Biochemist: Which surface does this antibody Fv cover on 5-formyltetrahydrofolate cyclo-ligase from Paraglaciecola?

The target sequence is: MHKLLGLETSQRQAIRSDYRKKRQALSSKEQSTAAHNLLKTCLTSTTLAQSKTIACYIANDGEIDPVAIIDYCWQQGKRVLLPVLHPFSKGHLLFVEYHPKSPTRKNVYGIDEPIANSTNIHTLDNIELILTPLVAFDAKGNRLGMGGGYYDRTLAPIRRDSLPTQLIGLAHTCQQTDQLLTDSWDIPLNAIATPDQFFDVS

The starting Fv is: VH: QVQLVQSGAEVKKPGSSVKVSCKASGGTFSSNTVSWVRQAPGQGLEWMGRIIVKNGYTNYAQKFQGRVTITADESTSTAYMELSSLRSEDTAVYYCASLKISSFTGEIDDDIWGQGTMVTVSS VL: DIQMTQSPSSLSASVGDRVTITCRASQGGETLFAWYQQKPGKAPKLLIYDEFNLYTGVPSRFSGSGSGTDFTFTISSLQPEDIATYYCQQLSADSTTFGGGTKVEIK

Computed backbone of the complex, before any changes:
């Protein structure tokens, strides 16, 4: 499927805008409660507990905050990675180790990111679990992100090379919709987790 | 969708200061970065500086260092740009722009511009 | 700060024509490029970011390419609504610089 019809593109943008508003409207207390409950939900599966190297994100734009998951990973001696802009492979990300004392710098967009070097970069085949924020999803595991090329380009080897890397989408409960029109994602998720429920998509 | 609404046009004398406001409307103010860009009549775009709203970190173009101050108030969803020691060459339309970047992908989620504020500096 | 040389400063073309605008940065480094469209009396709109990524809602006739210090913006088939001034922008962690602009008109 190369391109959706213009009408379908407009509907997806409207859904994206709607659900971004919903997650942005959550109070800081609601976000904090959701973050704690998200860890509990993720631990109902063995995937997080068994993973040694996990890529995550720093919450922004009302995204569900994985801070409790990150703290759990550090307490268990797991490696936590953050994506940073690839300095040479344009349109790609690097995955870089992140811990409380990591030196950081501002990237081109002013976002703080850990400073990459030859000792703290990990390739996809070394990453057991990637946690990604979602904009919307349905009960069948269909999802909608912000759309764009970095994610798809960077994660393409997982499917192409049949890597064992697991992908879990993280979302607030309010980001669930009755039905999404398309499953046009290049890289399928293995699961979706919310503060209230874990959806095994596989 | 969030919209950025700027304060109204101003006429100023040389040597005075101007402070332009930029308020998020139609949603919550949660942008990562607010930039200020000006455009003199018939001229191109000129970047003045930016603020990262969450932590107050600022960068200024070298040309404006020492004359410009950019601030933000998260509680009112408003950013401000103050330009001091005004000259006739500062006559321009001043724009605010809000940029949101996905923390996971590094992609631009939103690029939203205010309507512009005309500042005229004349004796 | 980095200097940006954008050319041409203006051009005139027919509907359906391929239009090409170039920008050269005085120096490279850890930087990204963007392209903006500005219609008379309106704020600029983002078209292309990170050299070649199409911003949400931007028609596919717009594209960007280039590397190092030399960058190109293309409209594959010029439309009447594309009458505007186009600006390149180089971004770094410390600063941002716009090119001088290219005014595009329809014959």
């Amino acid at each position: 499927m190369h391109k959706l019809l213009g009408l379908e593109t407009s509907q997806r943008q409207a859904i994206r805008s709607d659900y971004r508003k919903k997650r942005q409207a959550l109070s800081s207390k609601e976000q904090s409660t959701a973050a704690h409950n998200l860890l509990k939900t993720c631990l109902t599966s063995t995937t997080l507990a068994q993973s040694k190297t996990i890529a995550c994100y720093i919450a922004n734009d009302g995204e569900i905050d994985p801070v409790a998951i990150i703290d759990y990973c550090w307490q268990q001696g797991k490696r936590v990675l953050l994506p940073v802009l690839h300095p040479f492979s344009k349109g790609h990300l690097l995955f870089v180790e992140y811990h409380p004392k990591s030196p950081t710098r501002k990237n081109v967009y002013g976002i703080d990111e850990p400073i990459a070097n030859s000792t703290n970069i990990h390739t996809l085949d070394n990453i057991e679990l990637i946690l990604t924020p979602l904009v919307a999803f349905d009960a069948k595991g269909n999802r909608l992100g912000m759309g764009g090329g970095y994610y798809d380009r960077t994660l393409a080897p997982i499917r192409r090379d049949s890597l064992p890397t697991q992908l879990i989408g993280l979302a607030h409960t309010c980001q669930q919709t009755d039905q999404l029109l398309t499953d046009s994602w290049d890289i399928p998720l293995n699961a979706i987790a919310t503060p209230d429920q874990f959806f095994d998509v596989s | 969708q969030v919209q950025l609404v700027q304060s109204g046009a101003e006429v100023k004398k040389p040597g005075s200061s101007v402070k332009v406001s930029c308020k998020a409307s139609g949603g919550t103010f949660s942008s990562n970065t607010v930039s200020w860009v000006r455009q003199a009549p018939g001229q191109g775009l000129e970047w003045m500086g930016r603020i990262i709203v969450k932590n107050g970190y600022t960068n200024y173009a070298q040309k404006f260092q020492g004359r410009v101050t950019i601030t933000a108030d998260e509680s009112t969803s408003t950013a401000y740009m103050e330009l001091s020691s005004l000259r006739s060459e500062d006559t321009a339309v001043y724009y605010c722009a809000s940029l949101k970047i996905s923390s996971f992908t590094g992609e631009i989620d939103d690029d939203i511009w205010g309507q512009g504020t005309m500042v005229t500096v004349s004796s | 700060d980095i200097q940006m040389t954008q050319s041409p400063s203006s051009l005139s073309a027919s509907v359906g024509d391929r239009v090409t605008i170039t920008c050269r940065a005085s120096q490279g480094g850890e930087t990204l490029f963007a392209w903006y469209q500005q219609k008379p009396g309106k704020a600029p709109k983002l078209l292309i970011y990170d050299e070649f990524n199409l911003y949400t809602g931007v028609p596919s006739r717009f594209s960007g390419s280039g590397s190092g210090t030399d960058f190109t913006f293309t409209i594959s088939s010029l439309q009447p609504e594309d009458i505007a001034t186009y600006y390149c922008q180089q971004l770094s962690a410390d600063s941002t610089t716009f090119g001088g602009g290219t005014k595009v008109e329809i014959k």

Structural biologist: Mostly loops, including one bearing Tyr109, and a pocket lined by Tyr57, Pro83 and Pro133 that holds VH Phe104 of CDR-H3. Numbering is sequential along each chain, and residues without VH or VL are the target's. All structures and binding effects here are computed, and would need experiments to confirm them.

Biochemist: With the start as the reference, what does VH Ile108→Leu + VL Glu51→Leu + VL Leu91→Phe do?

Structural biologist: The model makes binding much less likely. Originally VH Ile108 and VL Leu91 rest against Tyr109, and VL Glu51 pairs with Lys90. The variant cannot be placed reliably, leaving the cause open.

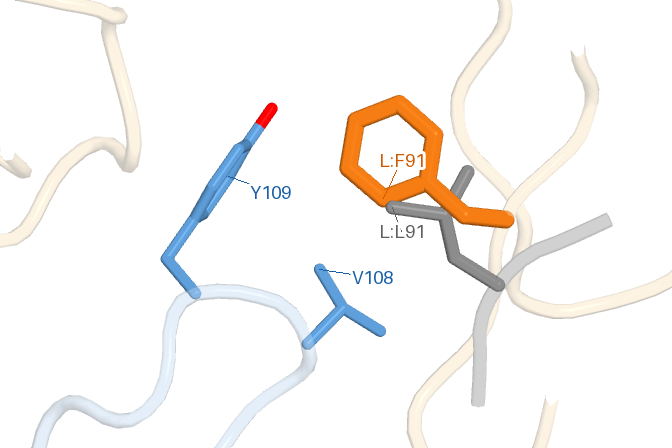
VL Leu91→Phe near Val108 and Tyr109, with the old side chain gray, the new orange and target residues blue. In every panel, a dashed line is a polar contact in that particular model; some don't hold up in repeat predictions, and the text doesn't count them.

Biochemist: And VH Thr33→Val + VH Gly106→Met + VH Asp109→Leu?

Structural biologist: This is more likely to bind, by the model, and becomes the reference. VH Met106 packs against Leu85, Leu93 and Tyr150, where glycine offers little. VH Leu109 keeps the Met146 contact while removing a negative charge beside Asp61. Either change could help; VH Val33 still only grazes Tyr109.

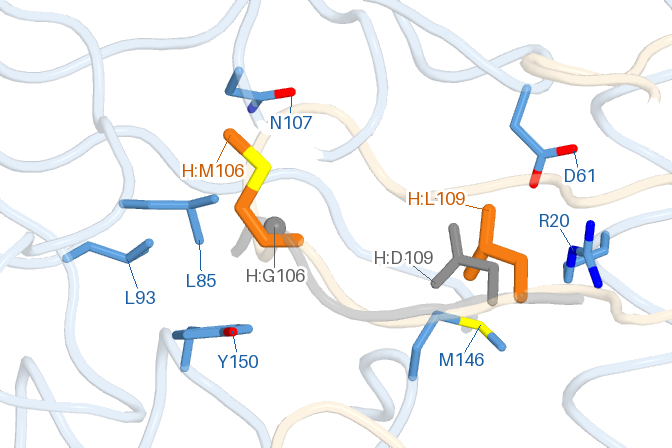
VH Gly106→Met + VH Asp109→Leu near Asp61, Leu85, Leu93 and Met146.

Biochemist: What about VH Ile52→Tyr + VH Asn55→Gly + VL Leu91→Glu?

Structural biologist: Binding is predicted to be far less likely. VH Tyr52 reaches Lys106, but VH Tyr57 loses that contact, and hydrogen bonds to Val108 and Tyr109 disappear. The larger ring, or the new charge near Val108, may unsettle this loop.

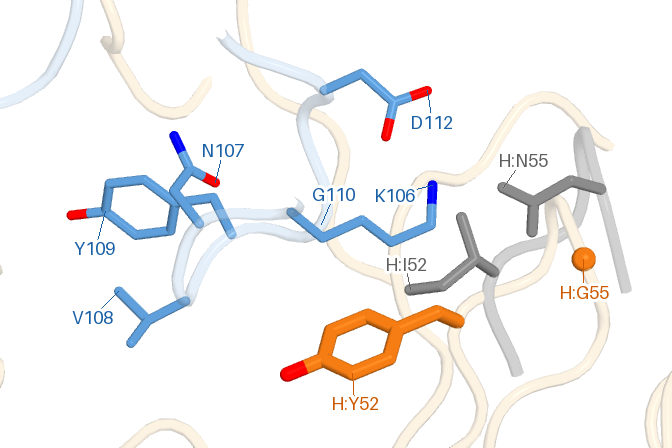
VH Ile52→Tyr + VH Asn55→Gly near Lys106, Gly110 and Asp112.

Biochemist: How does VH Arg50→Pro + VH Ile52→Gln + VH Asp110→Trp fare?

Structural biologist: The model rates it less likely to bind. VH Gln52 gains a hydrogen bond to Gly110's backbone, which may not repay losing the VH Arg50 bond to Val108's backbone and the VH Asp110 salt bridge with Arg20.

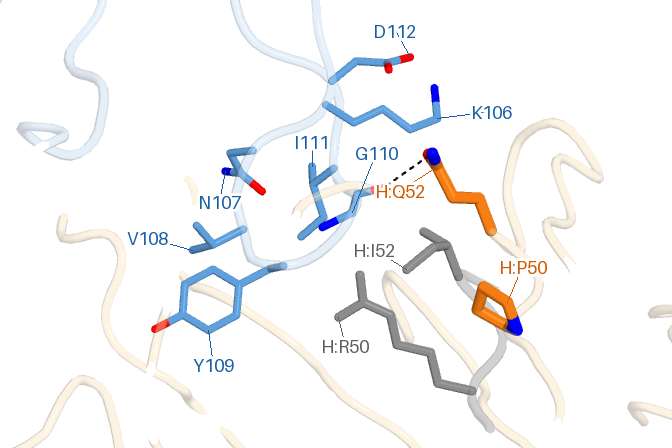
VH Ile52→Gln + VH Arg50→Pro near Val108 and Gly110.

Biochemist: And VH Arg50→Ser + VH Tyr57→Asp + VH Leu99→Arg?

Structural biologist: Less likely to bind, by the model. VH Asp57 forms a salt bridge with Lys106, but VH Ser50 loses the Val108 bond, probably being too short, and VH Arg99 gives up leucine's contact with Tyr109.

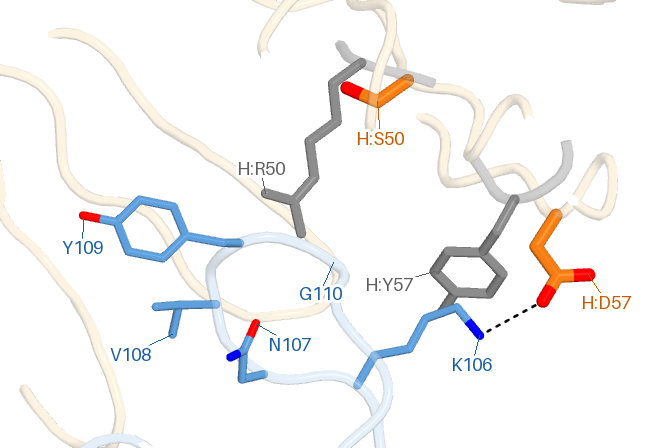
VH Arg50→Ser + VH Tyr57→Asp near Lys106 and Val108.

Biochemist: What follows from VH Leu99→Val + VH Ile101→Pro + VL Thr56→Asn?

Structural biologist: A lower predicted chance of binding. VH Val99 loses Tyr109, but VH Ile108 picks it up, VH Pro101 keeps isoleucine's partners, and VL Asn56 hydrogen-bonds to Gln13. These contacts don't clearly explain the decline.

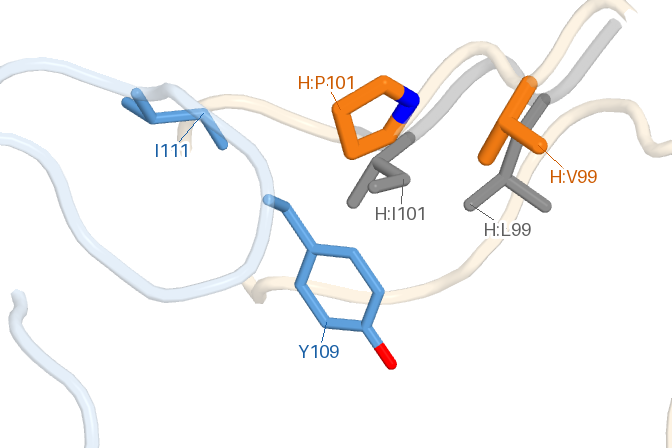
VH Ile101→Pro + VH Leu99→Val near Tyr109 and Ile111.

Biochemist: The next step is VH Phe104→Lys + VH Leu109→Ser + VL Ser92→Thr.

Structural biologist: Binding becomes much less likely in the model, with no trustworthy placement. VH Phe104 normally occupies a largely nonpolar pocket, where burying lysine's charge is plausibly costly, though the other mutations may contribute.

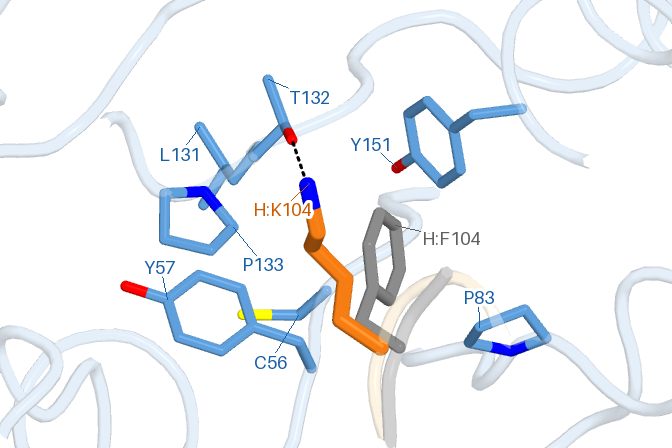
VH Phe104→Lys near Tyr57, Pro83 and Pro133.

Biochemist: And VH Ile101→Tyr + VH Phe104→Tyr + VL Leu91→Phe?

Structural biologist: The model finds it far less likely to bind. VH Tyr101 retains isoleucine's contacts. VH Tyr104 hydrogen-bonds to Thr132 and Tyr151 but loses Cys56 and Pro83, so its hydroxyl may shift the ring unfavorably.

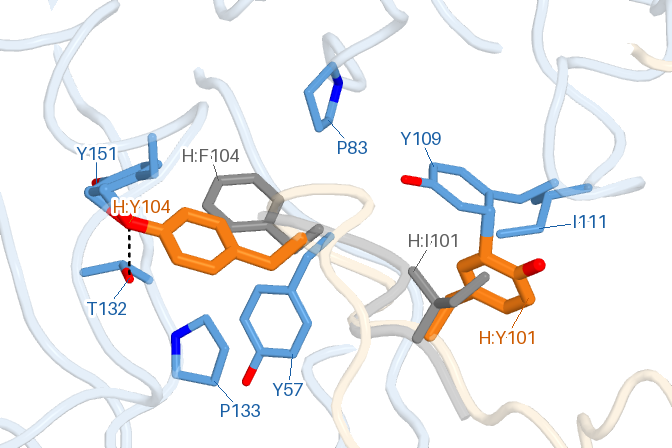
VH Phe104→Tyr + VH Ile101→Tyr near Tyr109, Thr132 and Tyr151.

Biochemist: What about VH Asp110→Thr + VL Leu32→Asp + VL Ser92→Gly?

Structural biologist: Much less likely to bind, by the model, and its position is uncertain. It removes the charge that pairs with Arg20 and the leucine lying against Val108 and Tyr109; either could matter.

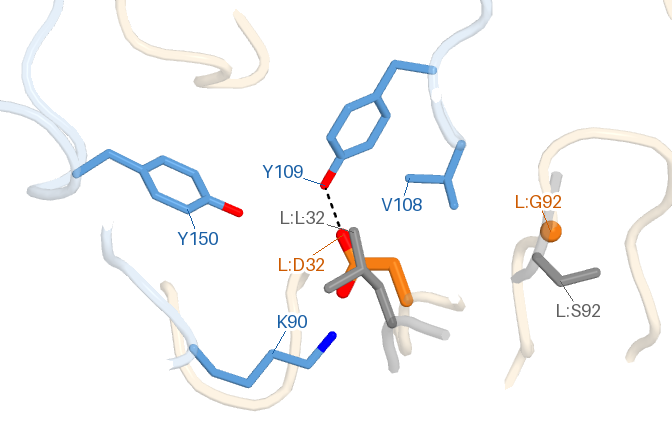
VL Leu32→Asp + VL Ser92→Gly near Val108 and Tyr109.

Biochemist: And VH Asn55→Asp + VL Thr31→Arg + VL Leu32→Arg?

Structural biologist: Binding is predicted to be more likely, making this the reference. VH Asp55 gains a salt bridge with Lys106, despite nearby Asp112. VL Arg32 trades Tyr109 for Leu85 and hydrogen-bonds to His86's backbone. Together these may outweigh the lost backbone bond between VL Thr31 and Lys90.

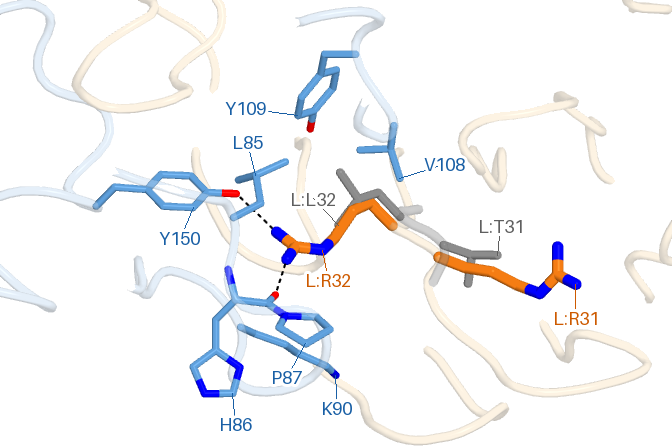
VL Leu32→Arg + VL Thr31→Arg near Leu85, His86 and Lys90.

Biochemist: How about VH Lys100→Thr + VH Ile101→Val + VH Ser103→Gly?

Structural biologist: The model judges it more likely to bind, and it becomes the reference. VH Thr100 gives up a salt bridge with Asp61 but may relieve repulsion from Arg20. VH Val101 keeps its partners, while VH Gly103 bonds through its backbone to Glu63, replacing serine's bond to Ile58.

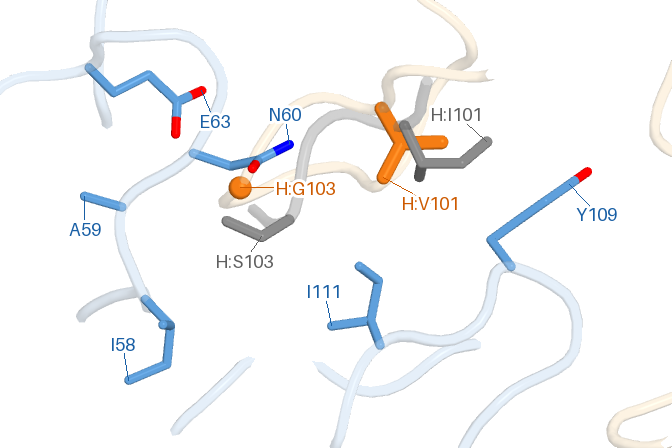
VH Ser103→Gly + VH Ile101→Val near Ile58, Glu63 and Ile111.

Biochemist: Then VH Asp55→Tyr + VH Phe104→Ile + VL Arg32→His?

Structural biologist: Its predicted chance of binding falls sharply. VH Ile104 loses the ring's contacts with Leu93, Phe95 and Ile130, suggesting a poorer fit. The Lys106 salt bridge and His86 bond also vanish, so no single cause stands out.

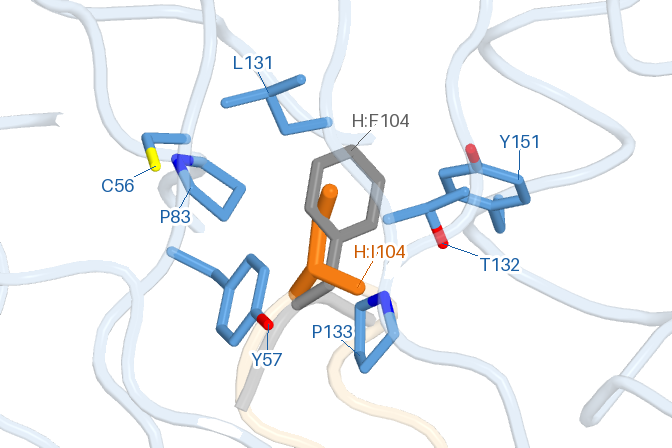
VH Phe104→Ile near Tyr57, Pro83 and Pro133.

Biochemist: And VH Thr28→Val + VH Leu99→Asn + VH Leu109→Asn?

Structural biologist: More likely to bind, by the model, so this is now the reference. VH Asn109 keeps leucine's contacts with Arg20 and Met146, and its neutral amide hydrogen-bonds to Asp61. VH Val28 settles against Gln24. These gains may explain the result, although VH Asn99 leaves Tyr109.

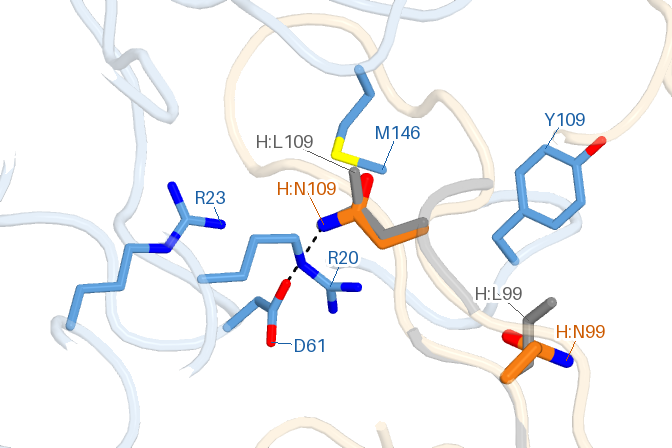
VH Leu109→Asn + VH Leu99→Asn near Arg20, Asp61 and Tyr109.

Biochemist: What does VH Thr100→Gln + VH Met106→Leu + VL Arg32→Tyr do?

Structural biologist: It makes binding less likely in the model, for no obvious structural reason. VH Gln100 still touches Asp61, VL Tyr32 keeps the His86 bond, and VH Leu106 adds Val84 and Leu93, though VH Phe104 loses Leu93.

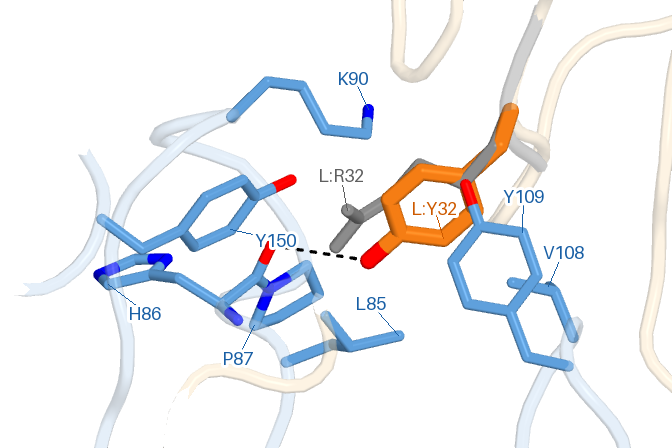
VL Arg32→Tyr near Leu85, His86 and Lys90.

Biochemist: And VH Ser31→Asp... rather, first VH Arg50→Ile + VH Lys54→Thr + VL Ser92→Ile?

Structural biologist: Binding is far less likely, by the model, and no dependable complex emerges. VH Lys54 and VL Ser92 only brush the target, so suspicion falls on losing the VH Arg50 bond to Val108, which isoleucine's side chain cannot make.

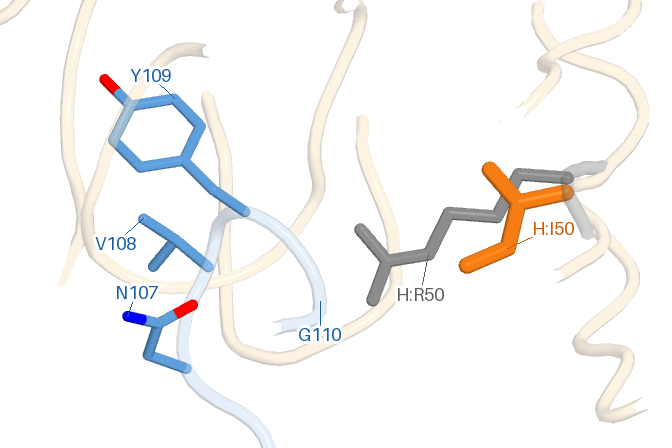
VH Arg50→Ile, overlaid on the reference pose, near Val108 and Tyr109.

Biochemist: What about VH Ser31→Asp + VH Val33→Leu + VH Thr100→Val?

Structural biologist: The model considers it less likely to bind. VH Leu33 reaches Tyr109 and VH Val100 stays against Asp61, but hydrogen bonds from VH Ser31 to Asn60 and VL Asn53 to Tyr150 disappear, perhaps outweighing the added packing.

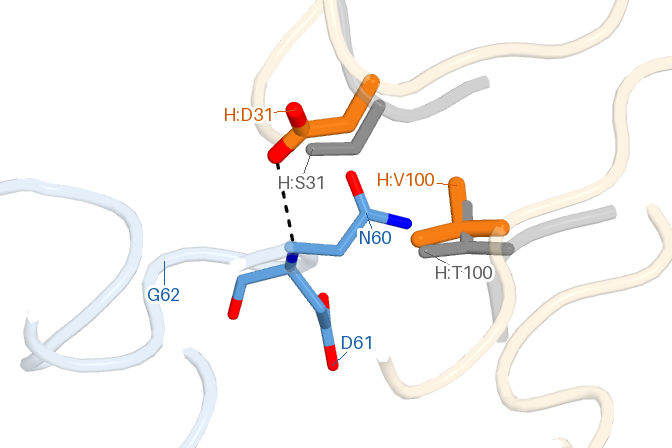
VH Ser31→Asp + VH Thr100→Val near Asn60 and Asp61.

Biochemist: And VH Gly103→Ala + VH Phe104→Gly + VH Met106→Leu?

Structural biologist: Binding is predicted to be less likely. VH Ala103 and VH Leu106 add packing, and VH Gly104 makes a backbone bond to Tyr151, but emptying the pocket probably costs more.

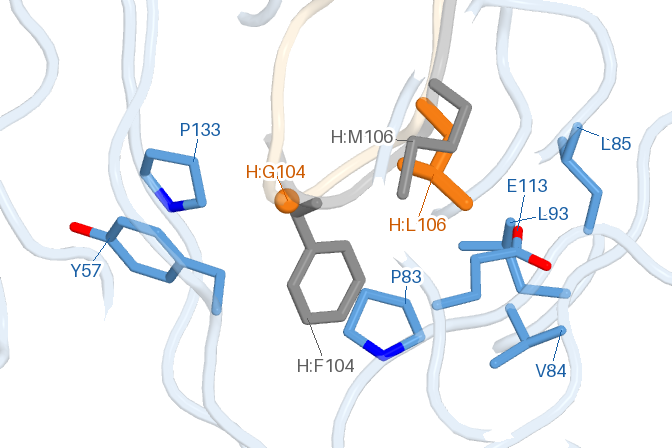
VH Phe104→Gly + VH Met106→Leu near Tyr57, Pro83 and Leu85.

Biochemist: Which design is best overall?

Structural biologist: The one carrying the mutations of steps two, ten, eleven and thirteen. By the model, it is far more likely to bind than the start, with a confidently predicted interface.

Its sequence is: VH: QVQLVQSGAEVKKPGSSVKVSCKASGGVFSSNVVSWVRQAPGQGLEWMGRIIVKDGYTNYAQKFQGRVTITADESTSTAYMELSSLRSEDTAVYYCASNTVSGFTMEINDDIWGQGTMVTVSS VL: DIQMTQSPSSLSASVGDRVTITCRASQGGERRFAWYQQKPGKAPKLLIYDEFNLYTGVPSRFSGSGSGTDFTFTISSLQPEDIATYYCQQLSADSTTFGGGTKVEIK

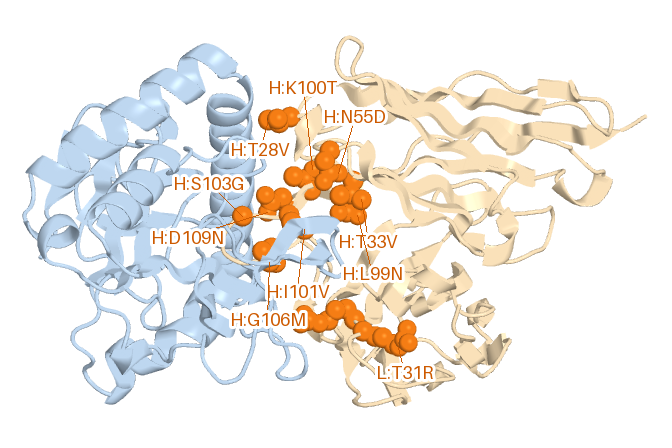
The final complex, with the target pale blue, the binder pale orange and side chains differing from the start as orange spheres.

Biochemist: So what does this target want?

Structural biologist: Mutations come in groups, so individual roles are inferred. The predictions favor VH Phe104 in the pocket, VH Met106 against Leu85, and nonpolar VH Val101 and VH Ile108 on Tyr109. Beside Asp61 they favor neutral, polar VH Thr100 and VH Asn109. Around that core, they favor VH Arg50 and VL Arg32 bonding to target backbone, and VH Asp55 and VH Asp110 pairing with Lys106 and Arg20. They argue against replacing VH Phe104, VH Arg50 or VH Asp110, even when new contacts appear in exchange.